# Reshaping a nanobody against a Flavobacteriaceae sulfotransferase-family protein

The target is a sulfotransferase family 2 domain-containing protein from Flavobacteriaceae, possibly just one domain of it.

Target sequence: MPYDKKNKFIFIHIPKVAGTSIEKHLGIYYKNKSFSTELGFGKFEANNIVYSLQHITLAQLLELNLLTKADVNNFFKFCFVRNPWDRAVSGFKWHKKIKNKKITFREYLLLCKKHFHTNQDNRSMNLENCHFLPQSWYVFDRKKSLLVDFVGKYETLQTDMNFVLTKLNMELSELQNHNKSKKIPYFFYYYDIRNIFLVKKIYKEDIVNFKYFFFKSNSLSLFFQRLLSKYKNKIKNL

Starting nanobody (113 residues): EVQLVESGGGVVQPGGSLRLSCVASRIIVSKDFMAWYRQTPGNQRDWLATINPKGTLYYADSVKGRFTVSRDNAKNTVYLQMNSLRPEDTALYYCRDTLIDYWGQGTLVTVSS

Predicted complex (target, then binder):
């Protein structure tokens, strides 16, 4: 859901960045709803494009007349971003569950590469491609001008969400999803080190613009230890 | 290595003023979301003010009209001008670069009669 006219904000929901948890906390999540332009939810077909209204850009909001130019100028505009190597793993898990159960992680990344190159010239976001494309295409225009008022990080979700809630005069509270991370750390999915560089190549803009690194400082030693310690069977079963 | 060094804290009477400074190295303050927070013992850090890359200013309601955030790009420095100080403003004040989640060590402000 990209906006709330009552509370005068626009949430640019970049795929795979805890956006469902954020939408629920803000009271703009409508999982069981049909199409609604008032709520920016569902699929919407216009101009021979099928949109996911949940994941549209500010430019598309204006093109579709979903908000006035005055509203976009006056509303508080924010998004959250995620480490692109971690986000790629999240997208792979989603794609494997929903689209293709037999896809490998490398095949998924090659699909991301294909969508990146196909859409490089015009940055056309749609229902089919929005999960594969760089986060920077939601956040910056082609001249690298910032399109939003605030960029928070998935890695510091609670702290950054506390700023958003305070800015919007909303009650502070803990987000619900932080205790569900029993999953294997994202860097174990990169057993084939070529995939580290493939993500770096596809999502270079995100790495540079949001200052991400593959390793946090303390993770390098752990990564090599677990890589050498027969974790191959865990990666194979994923 | 990134450094954020706060200064300008001290002891001041109620109604007084202080200007805090946050000198940054190895980042460019005009390209990031620079914020001021404060913390009292036993409590979480409270957001006070933010200056975004466009120069837009945001304030918590508790400090709006009394505190002003600004920056000097040539000195790579962010300021917090604090006016009409109250005893409840007594806290450890932190500068943060939100984009890299980096915090300074803080500067203590004490408002007492």
């Amino acid at each position: 859901m990209p906006y709330d006219k009552k509370n005068k904000f626009i949430f640019i929901h970049i795929p795979k960045v805890a956006g469902t948890s954020i939408e629920k906390h803000l009271g703009i999540y409508y999982k069981n709803k049909s199409f609604s332009t008032e709520l920016g939810f569902g699929k919407f077909e216009a101009n021979n494009i099928v949109y996911s209204l949940q994941h549209i850009t500010l430019a598309q909001l204006l093109e579709l007349n979903l908000l006035t130019k005055a509203d976009v100028n006056n509303f508080f505009k924010f998004c959250f971003v995620r480490n692109p190597w971690d986000r790629a793993v999240s997208g792979f898990k989603w794609h494997k569950k929903i689209k293709n159960k037999k896809i490998t992680f490398r095949e998924y990344l090659l699909l991301c590469k294909k969508h990146f190159h196909t859409n490089q010239d015009n940055r056309s976001m749609n229902l089919e491609n929005c999960h594969f494309l760089p986060q920077s295409w939601y956040v910056f225009d082609r001249k690298k001008s910032l399109l939003v008022d605030f960029v928070g990080k998935y890695e510091t979700l609670q702290t950054d969400m506390n700023f958003v809630l305070t800015k919007l005069n909303m009650e502070l509270s803990e987000l619900q999803n932080h205790n569900k991370s029993k999953k294997i750390p994202y860097f174990f999915y990169y057993y084939d080190i070529r995939n580290i560089f493939l993500v770096k190549k596809i999502y270079k803009e995100d790495i540079v613009n949001f200052k991400y690194f593959f390793f946090k400082s303390n993770s390098l030693s752990l990564f090599f230890q677990r890589l050498l310690s027969k974790y191959k069977n865990k990666i194979k079963n994923l | 290595e990134v450094q954020l060094v706060e200064s300008g804290g001290g002891v001041v009477q109620p109604g007084g003023s202080l200007r805090l400074s946050c000198v940054a190295s190895r980042i460019i303050v005009s390209k990031d979301f620079m914020a001021w927070y404060r913390q009292t013992p036993g409590n979480q850090r409270d957001w006070l003010a933010t200056i975004n890359p466009k120069g837009t200013l945001y304030y918590a309601d508790s400090v709006k009209g009394r505190f002003t955030v600004s920056r000097d790009n040539a000195k790579n420095t962010v300021y917090l001008q604090m006016n009409s100080l109250r005893p409840e403003d007594t806290a450890l004040y932190y500068c943060r670069d939100t984009l890299i989640d980096y915090w300074g060590q803080g500067t203590l402000v004490t408002v007492s009669s």

The site on the target combines a hydrophobic patch (F76, L146, F150, V151, F163) with charged residues including D149, K153, D160, K167, K211 and K216. Numbering runs sequentially along each chain and follows no antibody scheme. All structures and outcomes here are computed, not measured.

## Trial 1: K54R

Binder K54, in CDR2, rests on target L146 and hydrogen-bonds to its backbone. Is K54R an upgrade over the starting design?

No, it's a predicted sideways move and is not kept. Arginine bonds to the target backbone at L146 and V148 and forms a salt bridge with D149, but lost packing on L146 may cancel the gains.

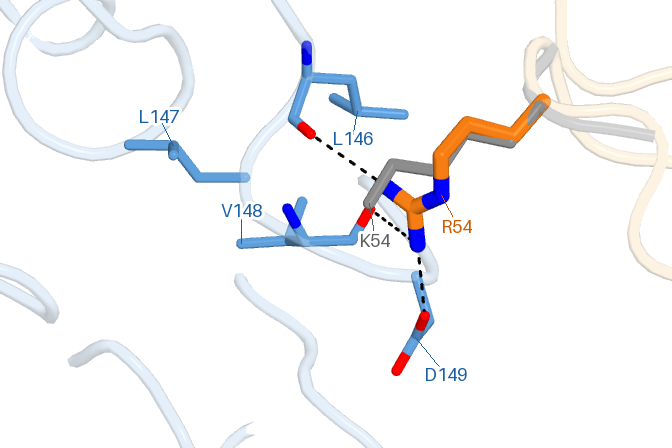
K54R by target L146, L147, V148 and D149, with the old side chain gray, the new one orange and target residues blue. Here and below, any dashes link polar atoms that lie close in one sampled model; a bond that most other predictions lack is treated as absent in the text.

## Trial 2: N52H

Binder N52, in CDR2, hydrogen-bonds to the backbone of target D149. Is N52H likely to harm binding?

Yes, it is likely very harmful. No reliable complex emerges, perhaps because histidine's ring cannot fit where the smaller amide meets the backbone.

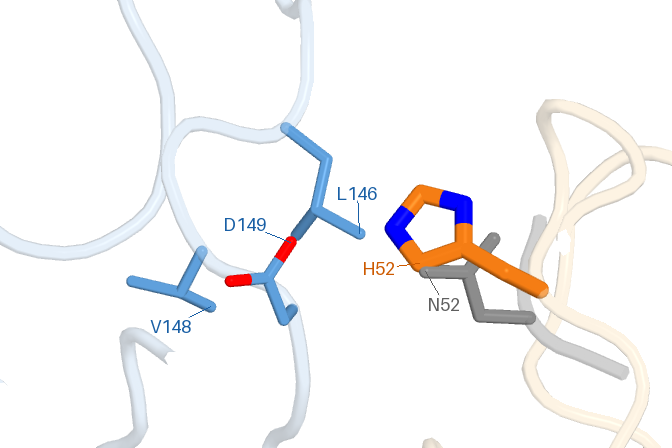
N52H by target L146, V148 and D149.

## Trial 3: I100Y

Binder I100, in CDR3, lies against target K211. If I order the I100Y variant, should I expect better or worse binding than the running best?

Better; predicted binding improves, and I100Y is carried forward. Tyrosine touches both K211 and F213 on the target, which may outweigh the loss of binder D32's salt bridge to target K211.

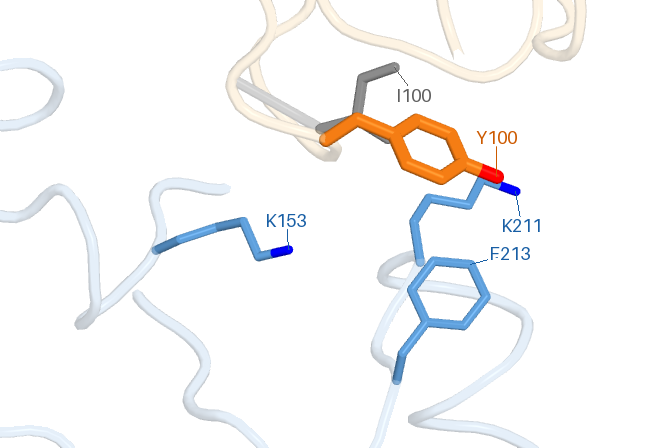
I100Y by target K153, K211 and F213.

## Trial 4: Y100Q/D101E

In CDR3, binder Y100 contacts target K211 and F213, while binder D101 touches target T156. Is Y100Q/D101E an upgrade over the running best?

Yes, it's a predicted upgrade, and both replacements stay. Glutamine retains only target K211. Glutamate lies against target K153 and T156 and forms salt bridges with K153 and K216, despite the like charge of nearby E155. Its longer reach plausibly helps, though neither replacement is tested alone.

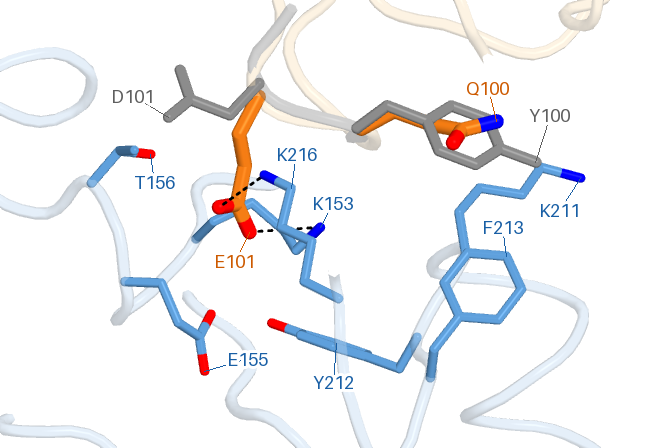
Y100Q/D101E by target K153, E155, T156, K211, F213 and K216.

## Trial 5: L99F

Binder L99, in CDR3, touches target V151 and makes a backbone hydrogen bond to target K153. Is L99F likely to hurt binding?

Yes, it is likely harmful. Phenylalanine keeps those contacts and adds target F210 and K211, but binder R96 loses touch with target T159. The bulkier ring may nudge the loop out of place.

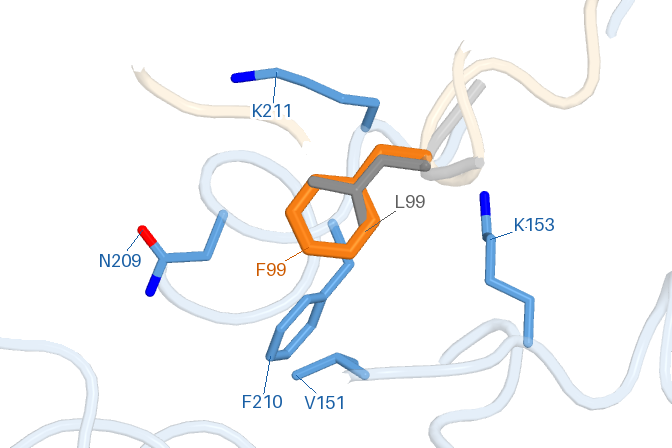
L99F by target V151, K153, F210 and K211.

## Trial 6: F33R

Binder F33, in CDR1, nestles against target L146, F150 and V151. Would F33R bind better or worse than the running best?

Worse; predicted binding drops sharply. The nanobody has no dependable placement, probably because burying a charge in this hydrophobic patch is costly.

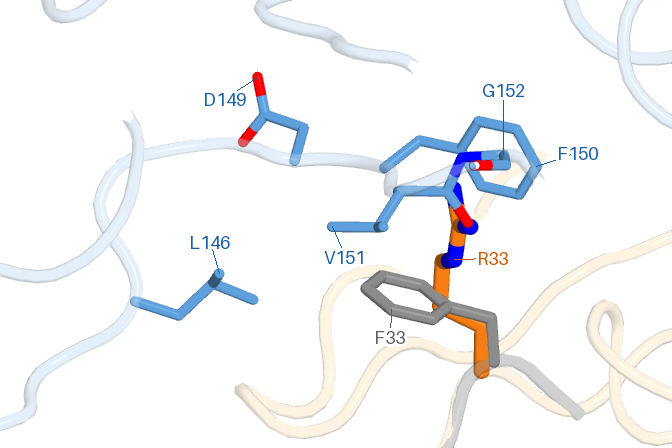
F33R overlaid on the earlier pose, by target L146, F150 and V151.

## Trial 7: R96K/Q100E

Binder R96, in CDR3, forms a salt bridge with target D160, hydrogen-bonds to T156 and touches T159. Binder Q100 meets target K211. Is R96K/Q100E an upgrade?

No, it's a large predicted downgrade, with no trustworthy bound structure. Lysine may fail to reproduce arginine's hydrogen bonding, but either replacement could be responsible.

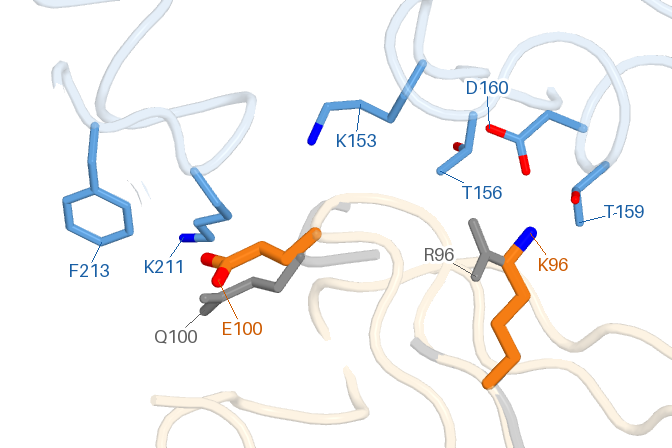
R96K/Q100E overlaid on the earlier pose, by target T156, T159, D160 and K211.

## Trial 8: Y58R

Binder Y58, in CDR2, leans on target F76 and K167. Is Y58R likely to be harmful to binding?

Yes, the predicted harm is severe, and the docking becomes uncertain. A positive charge probably sits poorly between the target's hydrophobic patch and its lysine.

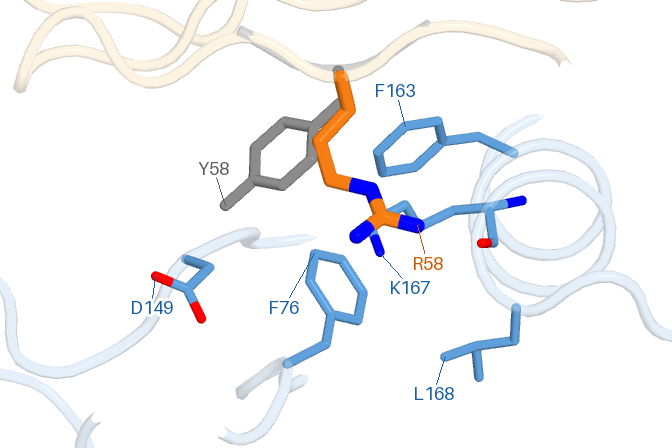
Y58R overlaid on the earlier pose, by target F76, D149, F163 and K167.

## Trial 9: R96Y

Binder R96 engages target T156, T159 and D160. I'm considering ordering R96Y: would it bind better or worse than the running best?

Worse; predicted binding falls steeply, and no convincing complex forms. Neutral tyrosine cannot make the salt bridge to target D160, and apparently nothing in this variant compensates.

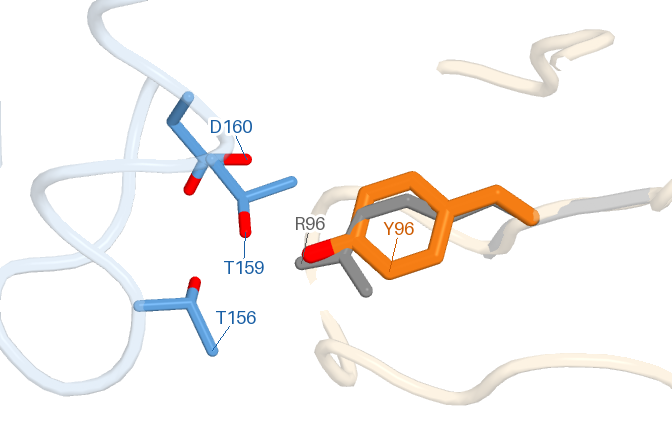
R96Y overlaid on the earlier pose, by target T156, T159 and D160.

## Trial 10: R96E

Binder R96 pairs its positive charge with target D160. Is R96E an upgrade over the running best?

No, it's a major predicted downgrade that leaves the binding arrangement unresolved. Reversing the charge likely turns attraction into repulsion.

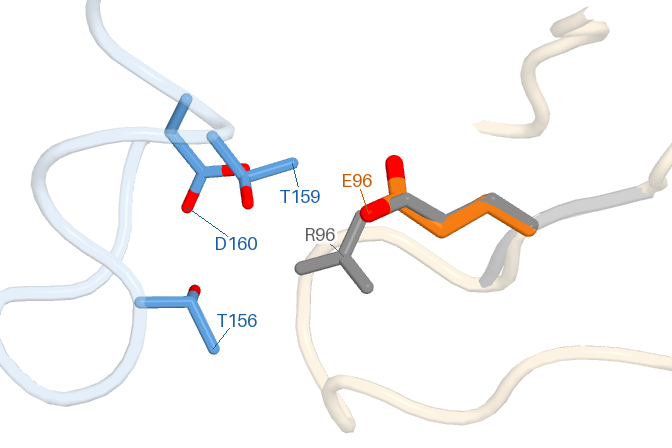
R96E overlaid on the earlier pose, by target T156, T159 and D160.

## Trial 11: L99V

Binder L99 sits against target V151, with its backbone bonded to target K153. Is L99V likely to harm binding?

Yes, it is likely very harmful, and the nanobody cannot be placed reliably. Valine is shorter and branches closer to the backbone, which may spoil the loop's fit.

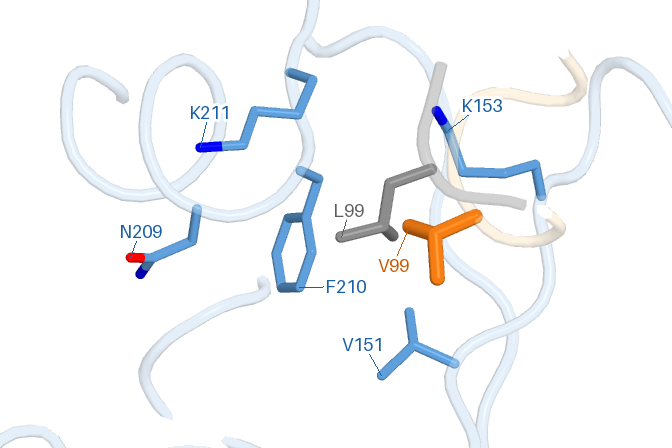
L99V overlaid on the earlier pose, by target V151, K153 and F210.

## Trial 12: E101N

Binder E101 forms salt bridges with target K153 and K216 and touches T156. Should I expect E101N to bind better or worse than the running best?

Worse; modelled binding drops. Asparagine retains only target T156, and binder R96 and W103 both lose target T159. The salt bridges seem worth the cost of sitting near target E155.

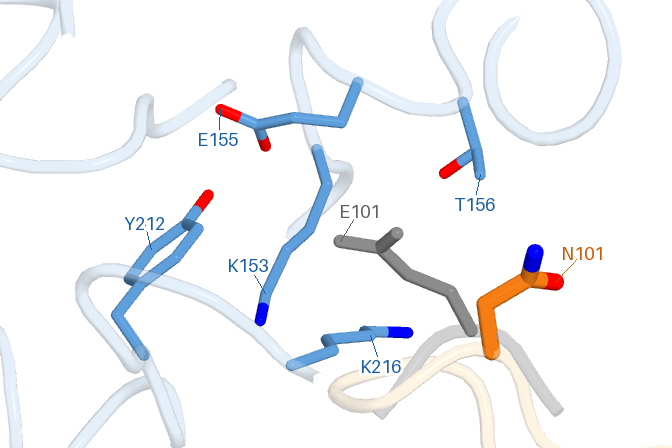
E101N by target K153, E155, T156 and K216.

## Trial 13: R96Y/Q100W

Binder R96 contacts target T156, T159 and D160, while binder Q100 touches target K211. Is R96Y/Q100W an upgrade?

No, it's a predicted sideways move and is not adopted. Tyrosine keeps target T156 and T159 but loses D160, tryptophan spans target K211 and F213, and binder Y37 gains a hydrogen bond to target T159's backbone. Since R96Y alone fares far worse, Q100W appears to compensate, perhaps through its broad aromatic surface.

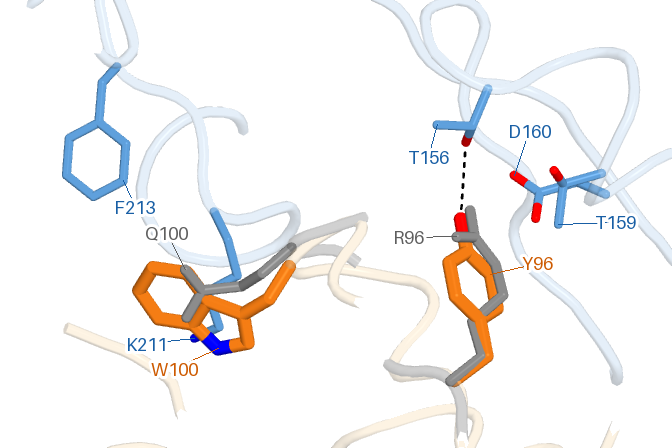
R96Y/Q100W by target T156, T159, D160, K211 and F213.

## Trial 14: Y58M

Binder Y58 rests against target F76 and K167. Is Y58M likely to hurt binding?

No, it is likely beneficial and joins the running best. Methionine keeps both contacts and adds target D149 and F163, suggesting that a flexible, nonpolar chain fits this surface well. Binder D61 also gains a hydrogen bond to target N169, although binder Y37, T50 and L99 lose some packing.

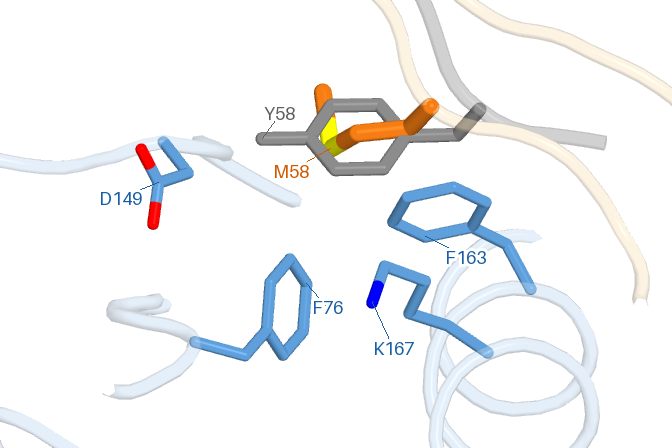
Y58M by target F76, D149, F163 and K167.

## Trial 15: T50R/Y59V

In CDR2, binder T50 and Y59 only graze target F163 and K167, respectively. If I order T50R/Y59V, should I expect better or worse binding?

Worse; predicted binding plunges, with no credible docking. Arginine may crowd the hydrophobic patch, or valine may unsettle the nanobody itself, but their effects cannot be separated.

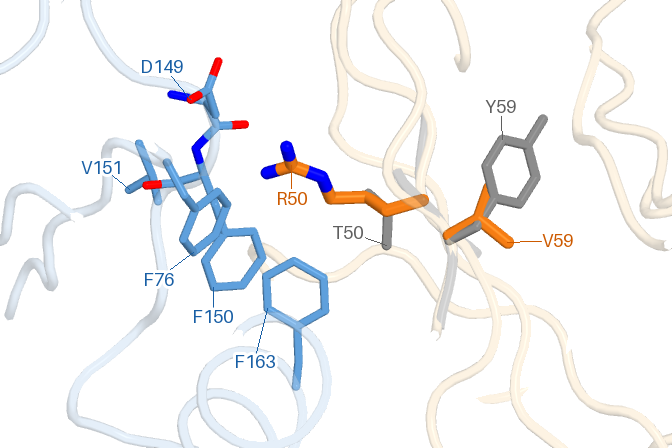
T50R/Y59V overlaid on the earlier pose, by target F76, D149, F150, V151 and F163.

## Trial 16: F33L/T56M

Binder F33 covers target L146, F150 and V151, while binder T56, in CDR2, just brushes target D149. Is F33L/T56M an upgrade?

No, it's a steep predicted downgrade, and the complex is left uncertain. Leucine may cover the patch less fully than phenylalanine, although T56M could also be responsible.

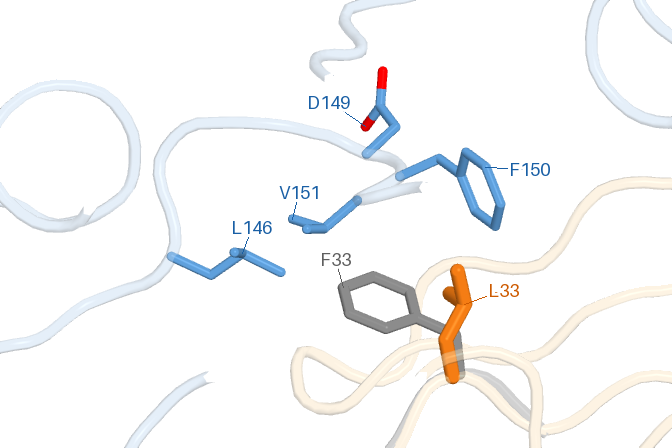
F33L overlaid on the earlier pose, by target L146, D149, F150 and V151.

## Trial 17: L99V

With Y58M in place, binder L99 touches target F210 and keeps its backbone bond to target K153. Is L99V likely to harm binding in this setting?

Yes, it is likely very harmful. Valine preserves both interactions and adds target K211, so the contacts do not explain the drop.

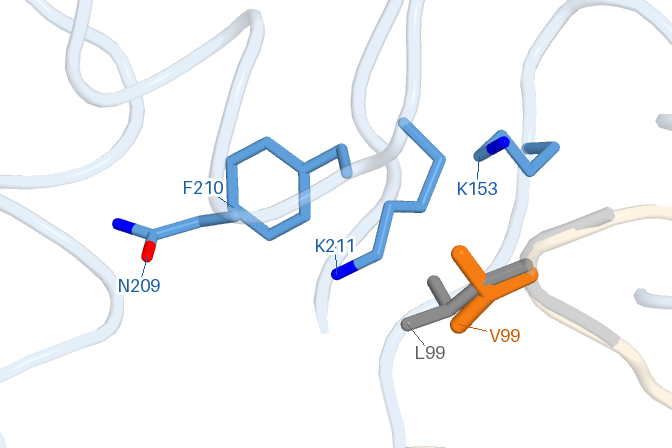
L99V by target K153, N209, F210 and K211.

## Which design comes out best?

The overall best carries Y58M/I100Q/D101E. Its interface is modelled with confidence, and it is predicted to bind far better than the starting design.

Final sequence: EVQLVESGGGVVQPGGSLRLSCVASRIIVSKDFMAWYRQTPGNQRDWLATINPKGTLMYADSVKGRFTVSRDNAKNTVYLQMNSLRPEDTALYYCRDTLQEYWGQGTLVTVSS

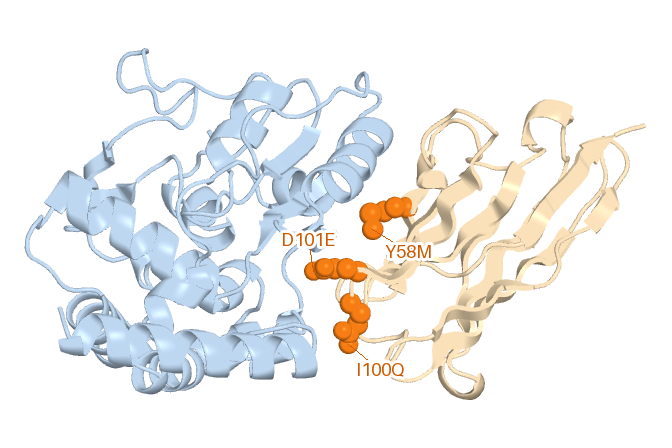
The final complex, with the target pale blue, the binder pale orange and side chains that differ from the start as orange spheres.

## What does this target want from a binder?

Over the target's hydrophobic patch, the predictions favor phenylalanine at binder position 33 and flexible methionine at 58, alongside the untested framework residue W47. Binder N52 and K54 hold the neighboring target backbone. Position 52 prefers its small amide to histidine, while 54 accepts lysine or arginine.

In CDR3, they favor leucine at 99 and complementary charges, with binder R96 facing target D160 and binder E101 reaching target K153 and K216. Binder position 100 is more adaptable: glutamine serves in the best design, tyrosine beats isoleucine, and tryptophan appears to offset R96Y.

The predictions argue against arginine at binder positions 33 and 58, a negative charge at 96, removing the charge at 101, and either valine or phenylalanine at 99, even when they add contacts.